The target is thiosulfate sulfurtransferase PspE.

Target sequence: MAKAHAPRFLELVNAARSQITECSVQDVVARRETREPFHLIDVREESEFAASRIPGAIHLGKGVIERDIEKTIPDTDAAIVLYCGGGYRSALSALNLQQMGYTNAISMDGGFREWKESGLDLEV

Starting nanobody, numbered sequentially along the chain: QVQLQESGGGLVQAGGSLRLSCTTSGRISDVYAVSWFRQAPGEEREFVGAIRLSSGRTYYADSVKGRFTISRDNAKNTFYLQMNSLKTEDTAVYYCAAQSGYGPVNNLEKYDYWGQGTQVTVSS

In silico complex, binder last:
């Protein structure tokens, strides 16, 4: 069950969502099975990532991703899928990365919560 | 591959309501989003709203939020734009469009398939 979010936060996220690209959890599953290379980035807090994560994800938290992404993924054409808990923080991150020239950054709608609820593999 | 046909336009008094239909045919299963755009005389075509087919999530321009609602009837292969509390500023040709590839839902250049348009005229 998605958590209720505060109205001004929702407004910000919804404005970002129309300007970015989103995908589903199942799109990510399918992409991994085709072996197309892409970077999977967890933008949640460090404690959330440490507790459990999607296999193969790297951690670049929402608060630092703009500062740190160029050291980790200098190629602005790289395929990037971002996720958070439910697809809200990652939508904001995707917008910022797009503004920085990362033209292939996609936010996974449903996030870690939907991934987990779908019974998919986790790293712990 | 995808054909779109708008209907339901017409003359309506300010404060009134109108429902537009966008009937689709062809390979709708490959479509990422269906959107409504509008164009007033002498203006550029502007985003009104969209629905992502995989999630059902809807998106709206600020100028229509709370007044317009997008819905889908899969059995009829039809998308609707319910327009309430109409204003004279809503007068325009309304187009439905489909985006097959990934991209922001409000980016006109990402839409591959377009209907012919239906005129909506809101009188004072």
């Amino acid at each position: 069950m998605a958590k209720a979010h505060a109205p001004r936060f929702l407004e910000l996220v919804n404005a970002a969502r129309s300007q970015i690209t989103e995908c589903s959890v199942q799109d990510v599953v399918a992409r991994r099975e085709t072996r197309e290379p892409f970077h999977l980035i967890d933008v949640r807090e460090e404690s959330e990532f440490a507790a459990s994560r999607i296999p193969g994800a790297i951690h670049l938290g929402k608060g630092v991703i703009e500062r740190d992404i160029e050291k980790t993924i200098p190629d602005t054409d790289a395929a990037i899928v971002l996720y958070c808990g439910g697809g809200y923080r990652s939508a904001l991150s995707a917008l910022n990365l797009q503004q920085m020239g990362y033209t292939n950054a996609i936010s996974m709608d449903g996030g870690f919560r939907e991934w987990k609820e779908s019974g998919l593999d986790l790293e712990v | 591959q995808v054909q779109l046909q708008e209907s339901g336009g017409g003359l309506v008094q300010a404060g009134g309501s109108l429902r537009l239909s966008c009937t689709t045919s062809g390979r709708i299963s490959d479509v990422y989003a269906v959107s409504w755009f509008r164009q007033a005389p002498g203006e550029e075509r502007e985003f009104v709203g969209a629905i992502r087919l995989s999630s059902g999530r809807t998106y709206y321009a600020d100028s229509v939020k709370g007044r317009f609602t997008i819905s889908r009837d899969n059995a009829k292969n039809t998308f609707y734009l319910q327009m309430n509390s109409l204003k004279t500023e809503d007068t325009a040709v309304y187009y439905c469009a489909a985006q097959s590839g990934y991209g922001p839902v409000n980016n006109l250049e990402k839409y591959d398939y377009w209907g012919q348009g239906t005129q909506v005229t809101v009188s004072s």

Every structure and outcome here is a computational prediction, not a laboratory measurement.

## Design 1: Q99->A

Binder Q99, in CDR3, makes no lasting contact with the target. The short version for Q99->A: likely worse binding. The variant has no reliable predicted placement, so the glutamine may support the loop's shape. The parent sequence, meaning the best design so far, stays unchanged.

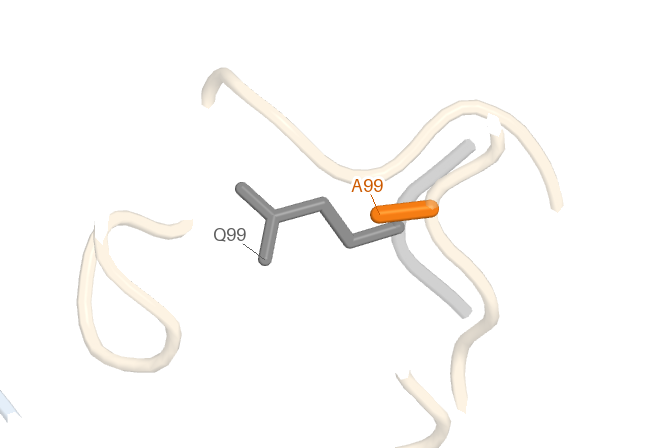
Q99->A, with the old side chain gray and the new one orange; target residues, blue in other close-ups, are too distant to appear. In every panel, a dashed line is a polar contact in that particular model; the discussion ignores those that don't recur across predictions.

## Design 2: Y32->F

In CDR1, Y32 rests against target E22 and hydrogen-bonds to its backbone. Compared with the parent sequence, Y32->F produces much looser predicted binding. No dependable pose emerges. Phenylalanine lacks only the hydroxyl, which suggests that the hydrogen bond matters.

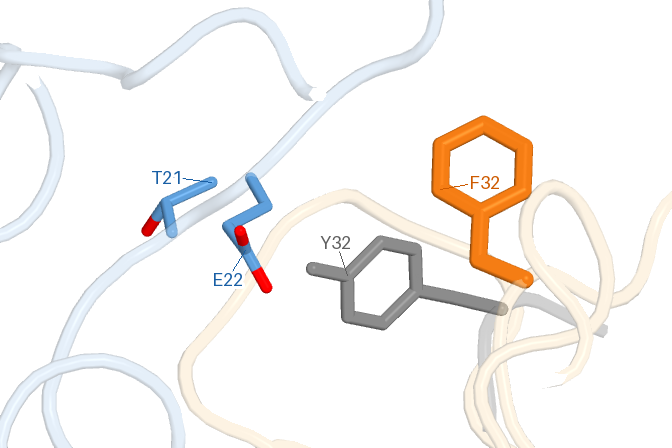
Y32->F beside target T21 and E22.

## Design 3: R57->E

R57, in CDR2, forms a salt bridge with target D109 and lies against target R17 despite their like charges. R57->E is worth a look, because it is predicted to impair binding severely. The binder's placement becomes uncertain. Glutamate could complement R17, but it gives up the bridge and may be repelled by D109.

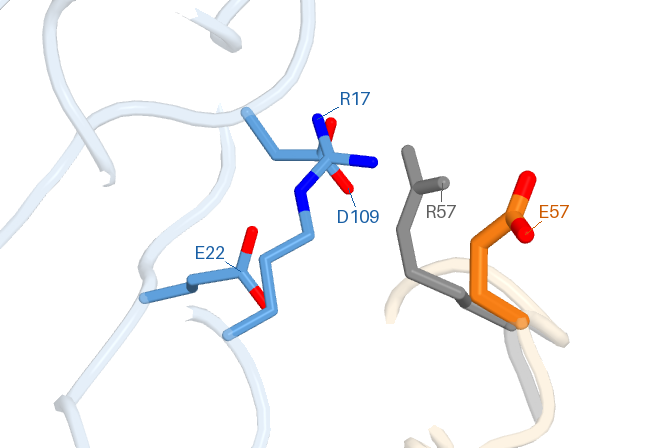
R57->E, laid onto the parent's pose, with target R17, E22 and D109.

## Design 4: R52->Y

R52, also in CDR2, forms salt bridges with target E22 and D109. Probably, R52->Y leaves the nanobody binding far less tightly. No convincing complex is modelled, plausibly because neutral tyrosine cannot replace the charge pairing.

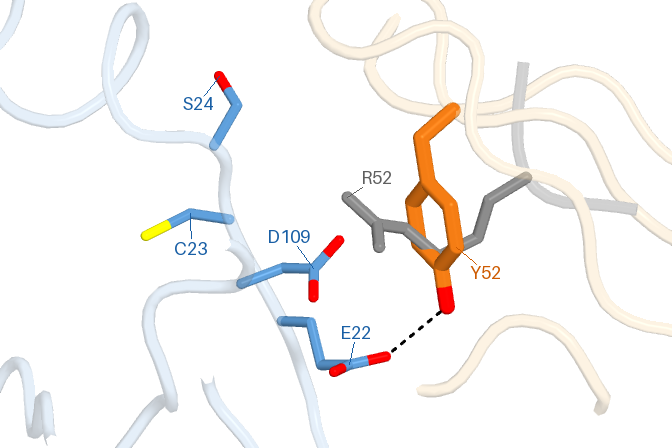
R52->Y near target E22, C23, S24 and D109.

## Design 5: Y32->T

This replacement removes the CDR1 tyrosine that hydrogen-bonds to the backbone of target E22. In short, Y32->T likely means worse binding. The pose is unresolved. Threonine has a hydroxyl, but is presumably too short to put it where tyrosine does.

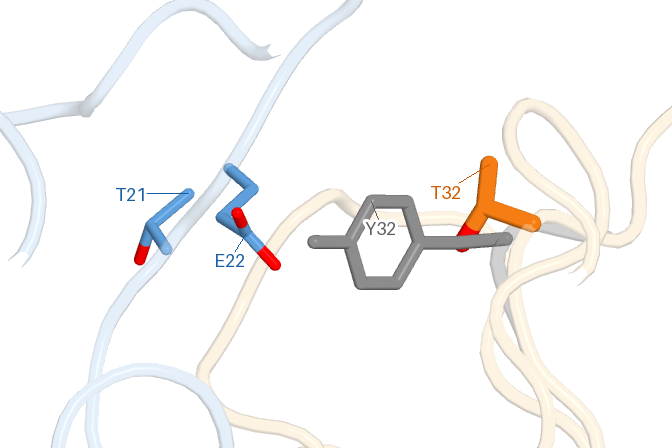
Y32->T beside target T21 and E22.

## Design 6: R57->F

The parent sequence still has R57 touching target R17 and paired with target D109. Against that parent, R57->F produces much looser modelled binding. The variant cannot be placed reliably, and phenylalanine perhaps offers too little to repay the lost salt bridge.

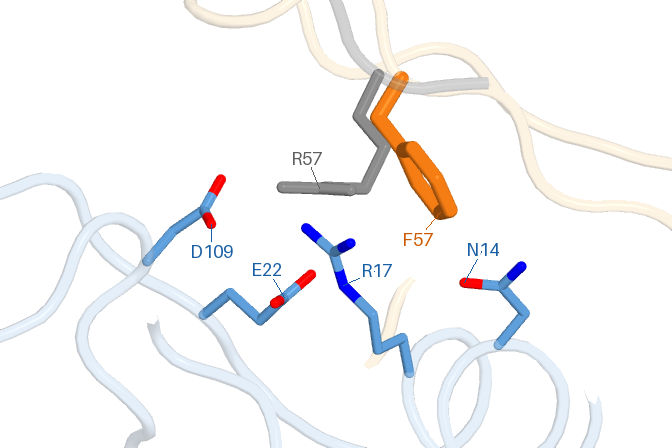
R57->F among target N14, R17, E22 and D109.

## Design 7: N106->V

N106, in CDR3, touches target S18 and Q19 and shares a backbone-to-backbone hydrogen bond with S18. N106->V deserves attention, because it is predicted to improve binding.

Valine still touches both helix residues, although the backbone bond disappears, as does the bridge from binder R52 to target D109. A compact nonpolar group may suit this surface, but the contacts alone do not explain the gain. V106 joins the parent sequence.

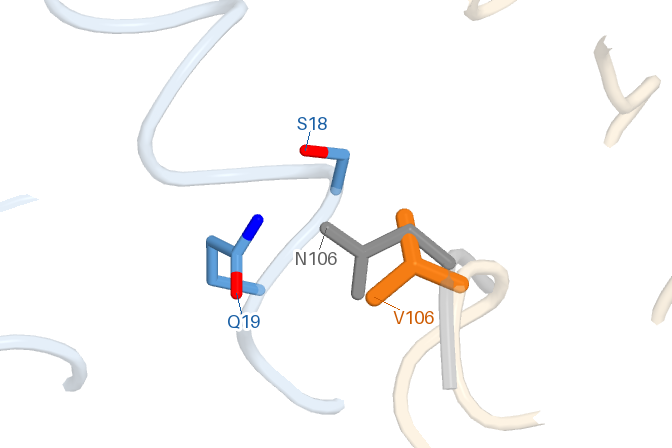
N106->V with target S18 and Q19.

## Design 8: S100->T

S100, in CDR3, has no stable partner on the target. S100->T probably leaves the nanobody binding about as tightly as before. Threonine finds no partner either, so its extra methyl group seems to matter little. The parent sequence keeps serine.

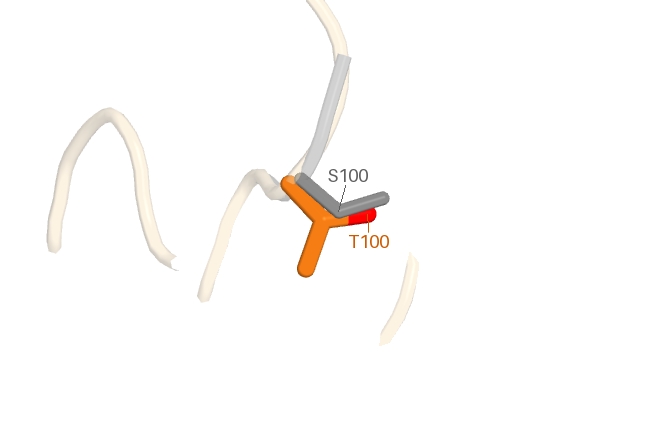
S100->T, with no target residue near enough to draw.

## Design 9: R57->W

Here CDR2 again gives up R57, with its bridge to target D109 and its close approach to target R17. The short version for R57->W: likely better binding.

Tryptophan lies against target N14, R17 and S18 and hydrogen-bonds to N14. Binder Y59 gains contact with target N14 and A15, while losing its contact with target R17 and its hydrogen bond to target E22. Binder R52 now sits near the like charge of R17.

The broad indole ring and its NH donor may supply what phenylalanine cannot, though phenylalanine was tried before V106 was present. W57 is carried forward.

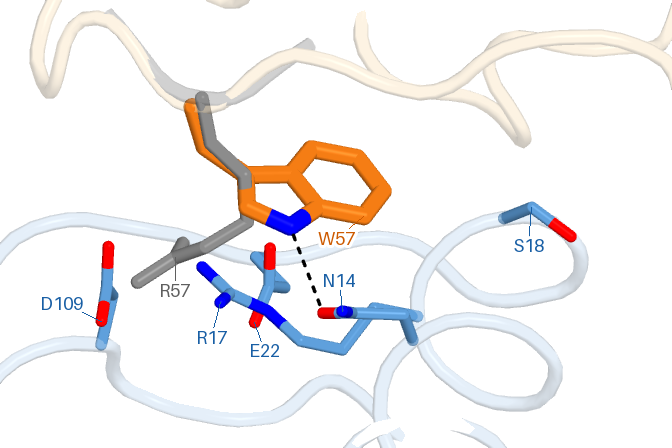
R57->W among target N14, R17, S18, E22 and D109.

## Design 10: R52->H

In the current parent sequence, R52 of CDR2 pairs with target E22 and lies near target R17. By comparison, R52->H produces far looser predicted binding. No trustworthy pose remains. Histidine is shorter and mostly neutral, so, like tyrosine, it probably cannot sustain the salt bridge.

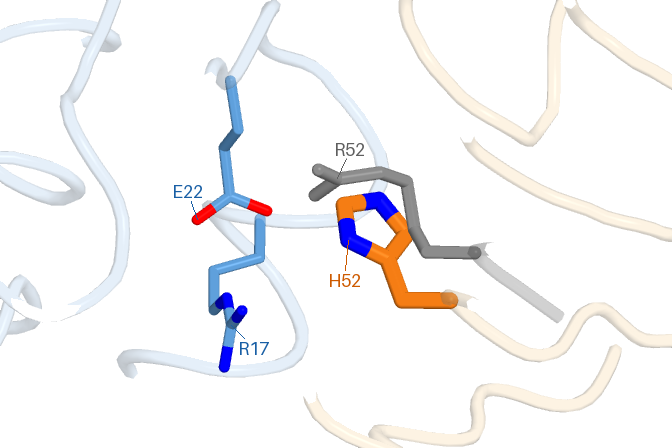
R52->H with target R17 and E22.

## Design 11: Y102->M

Y102, in CDR3, leans on target T21 and hydrogen-bonds to target D27. Y102->M is worth a look, because it is expected to improve binding.

Methionine keeps the T21 contact, loses the D27 bond and reaches target C23. Binder R52 also no longer crowds target R17. A flexible nonpolar chain may fit this target loop better than a rigid ring does. M102 enters the parent sequence.

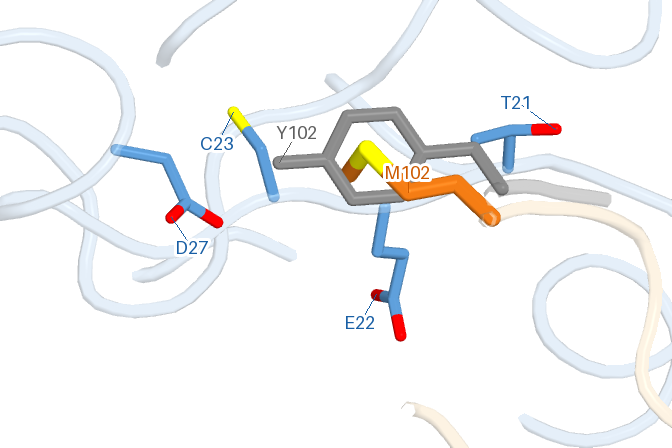
Y102->M beside target T21, E22, C23 and D27.

## Design 12: S55->R

S55, in CDR2, only grazes target D109. Most likely, S55->R leaves binding about as tight as in the parent sequence. Arginine rests against D109 and forms salt bridges with it and with target E114. The cost of desolvating and ordering a long charged side chain may cancel that benefit. Serine stays.

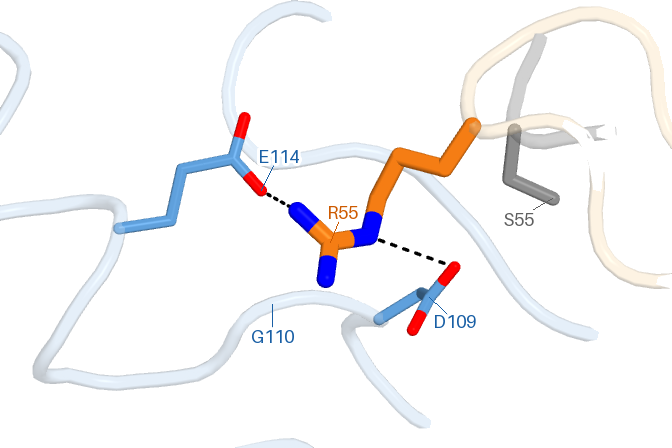
S55->R near target D109, G110 and E114.

## Design 13: G103->Y

G103, in CDR3, makes only glancing contact with target I20 and T21. In brief, G103->Y likely gives worse binding.

Tyrosine touches these residues just as lightly. Binder M102 trades target T21 for contact and a backbone hydrogen bond with target E22, binder Y32 loses its bond to E22, and binder R52 approaches target R17 again. The added bulk seems to displace useful contacts, and the replacement is dropped.

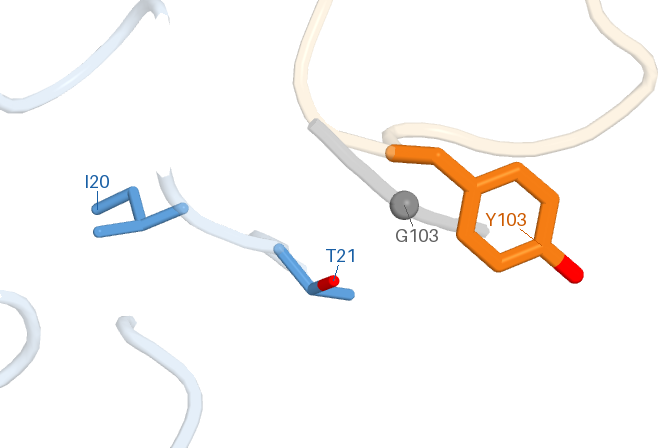
G103->Y with target I20 and T21.

## Design 14: G103->V

The same CDR3 glycine, brushing target I20 and T21, now becomes valine. Relative to the parent sequence, G103->V produces much looser computed binding.

Valine also only skims the target. Binder M102 again leaves T21 for the backbone of target E22, binder Y32 loses its hydrogen bond, and binder R52 nears target R17. A new salt bridge from binder K65 to target E11 does not compensate. Both replacements suggest that the loop needs glycine's small size or backbone freedom, and G103 remains.

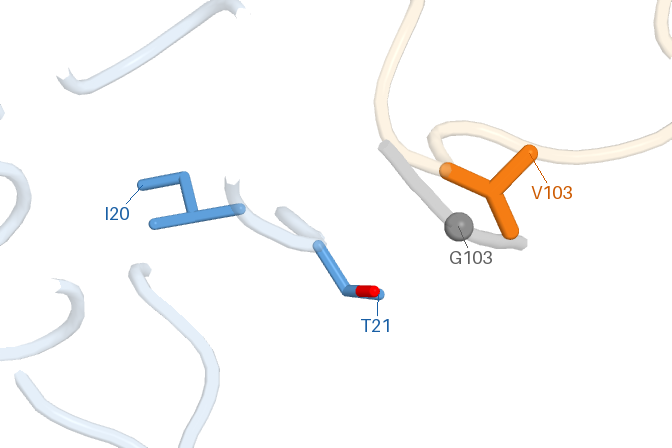
G103->V with target I20 and T21.

## Design 15: V105->S

V105, in CDR3, sits against target S18, and their backbones share a hydrogen bond. V105->S merits attention, because it is predicted to impair binding greatly.

Serine scarcely reaches S18, the backbone bond is gone, and binder P104 loses contact with target I20, although binder R52 gains a hydrogen bond to the backbone of target R17. Valine's nonpolar bulk probably helps seat this stretch of CDR3. The replacement is not kept.

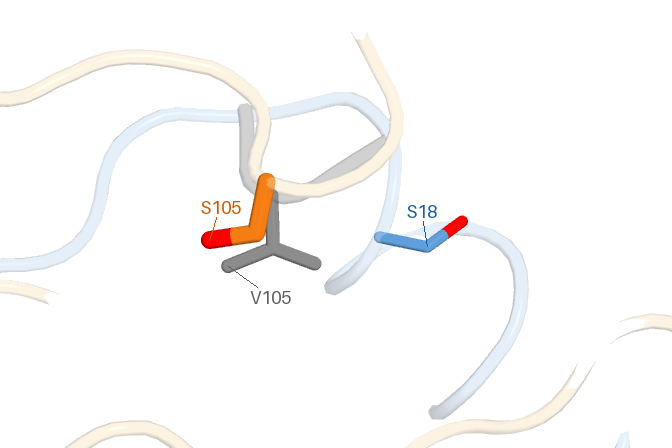
V105->S beside target S18.

## What the predictions favor

The best design carries R57->W + Y102->M + N106->V and is predicted to bind far better than the starting nanobody, with a confidently modelled interface.

Final sequence: QVQLQESGGGLVQAGGSLRLSCTTSGRISDVYAVSWFRQAPGEEREFVGAIRLSSGWTYYADSVKGRFTISRDNAKNTFYLQMNSLKTEDTAVYYCAAQSGMGPVVNLEKYDYWGQGTQVTVSS

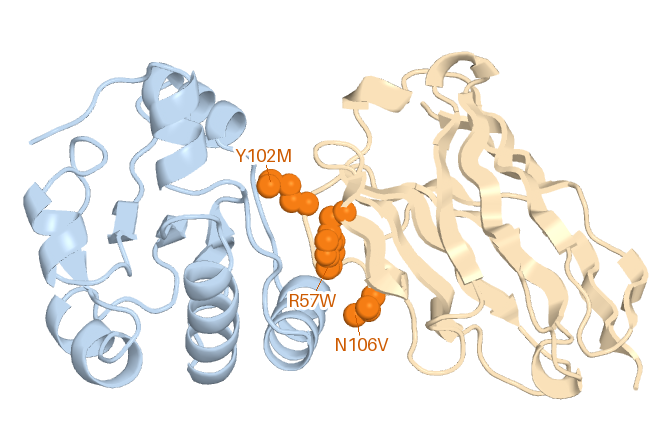
The final complex, with the target pale blue, the binder pale orange and the side chains that differ from the start as orange spheres.

Along the target helix from N14 to Q19, the predictions favor aromatic and compact nonpolar side chains. Binder W57 combines broad contact with a hydrogen bond, Y59 lies alongside it, and P104, V105 and V106 cover target S18 to I20. At the adjoining target loop, they favor flexible methionine at binder position 102, against target T21 and C23. Target E22 is best served by two binder partners: Y32, whose hydroxyl reaches its backbone, and R52, whose positive charge pairs with its side chain.

In the binder, the predictions argue against removing that hydroxyl or charge, shortening Y32, placing glutamate or phenylalanine at 57, adding bulk at G103, or putting serine at 105. They also favor keeping Q99 over alanine, even without a steady target contact. Extra salt bridges from binder position 55 bring no predicted gain.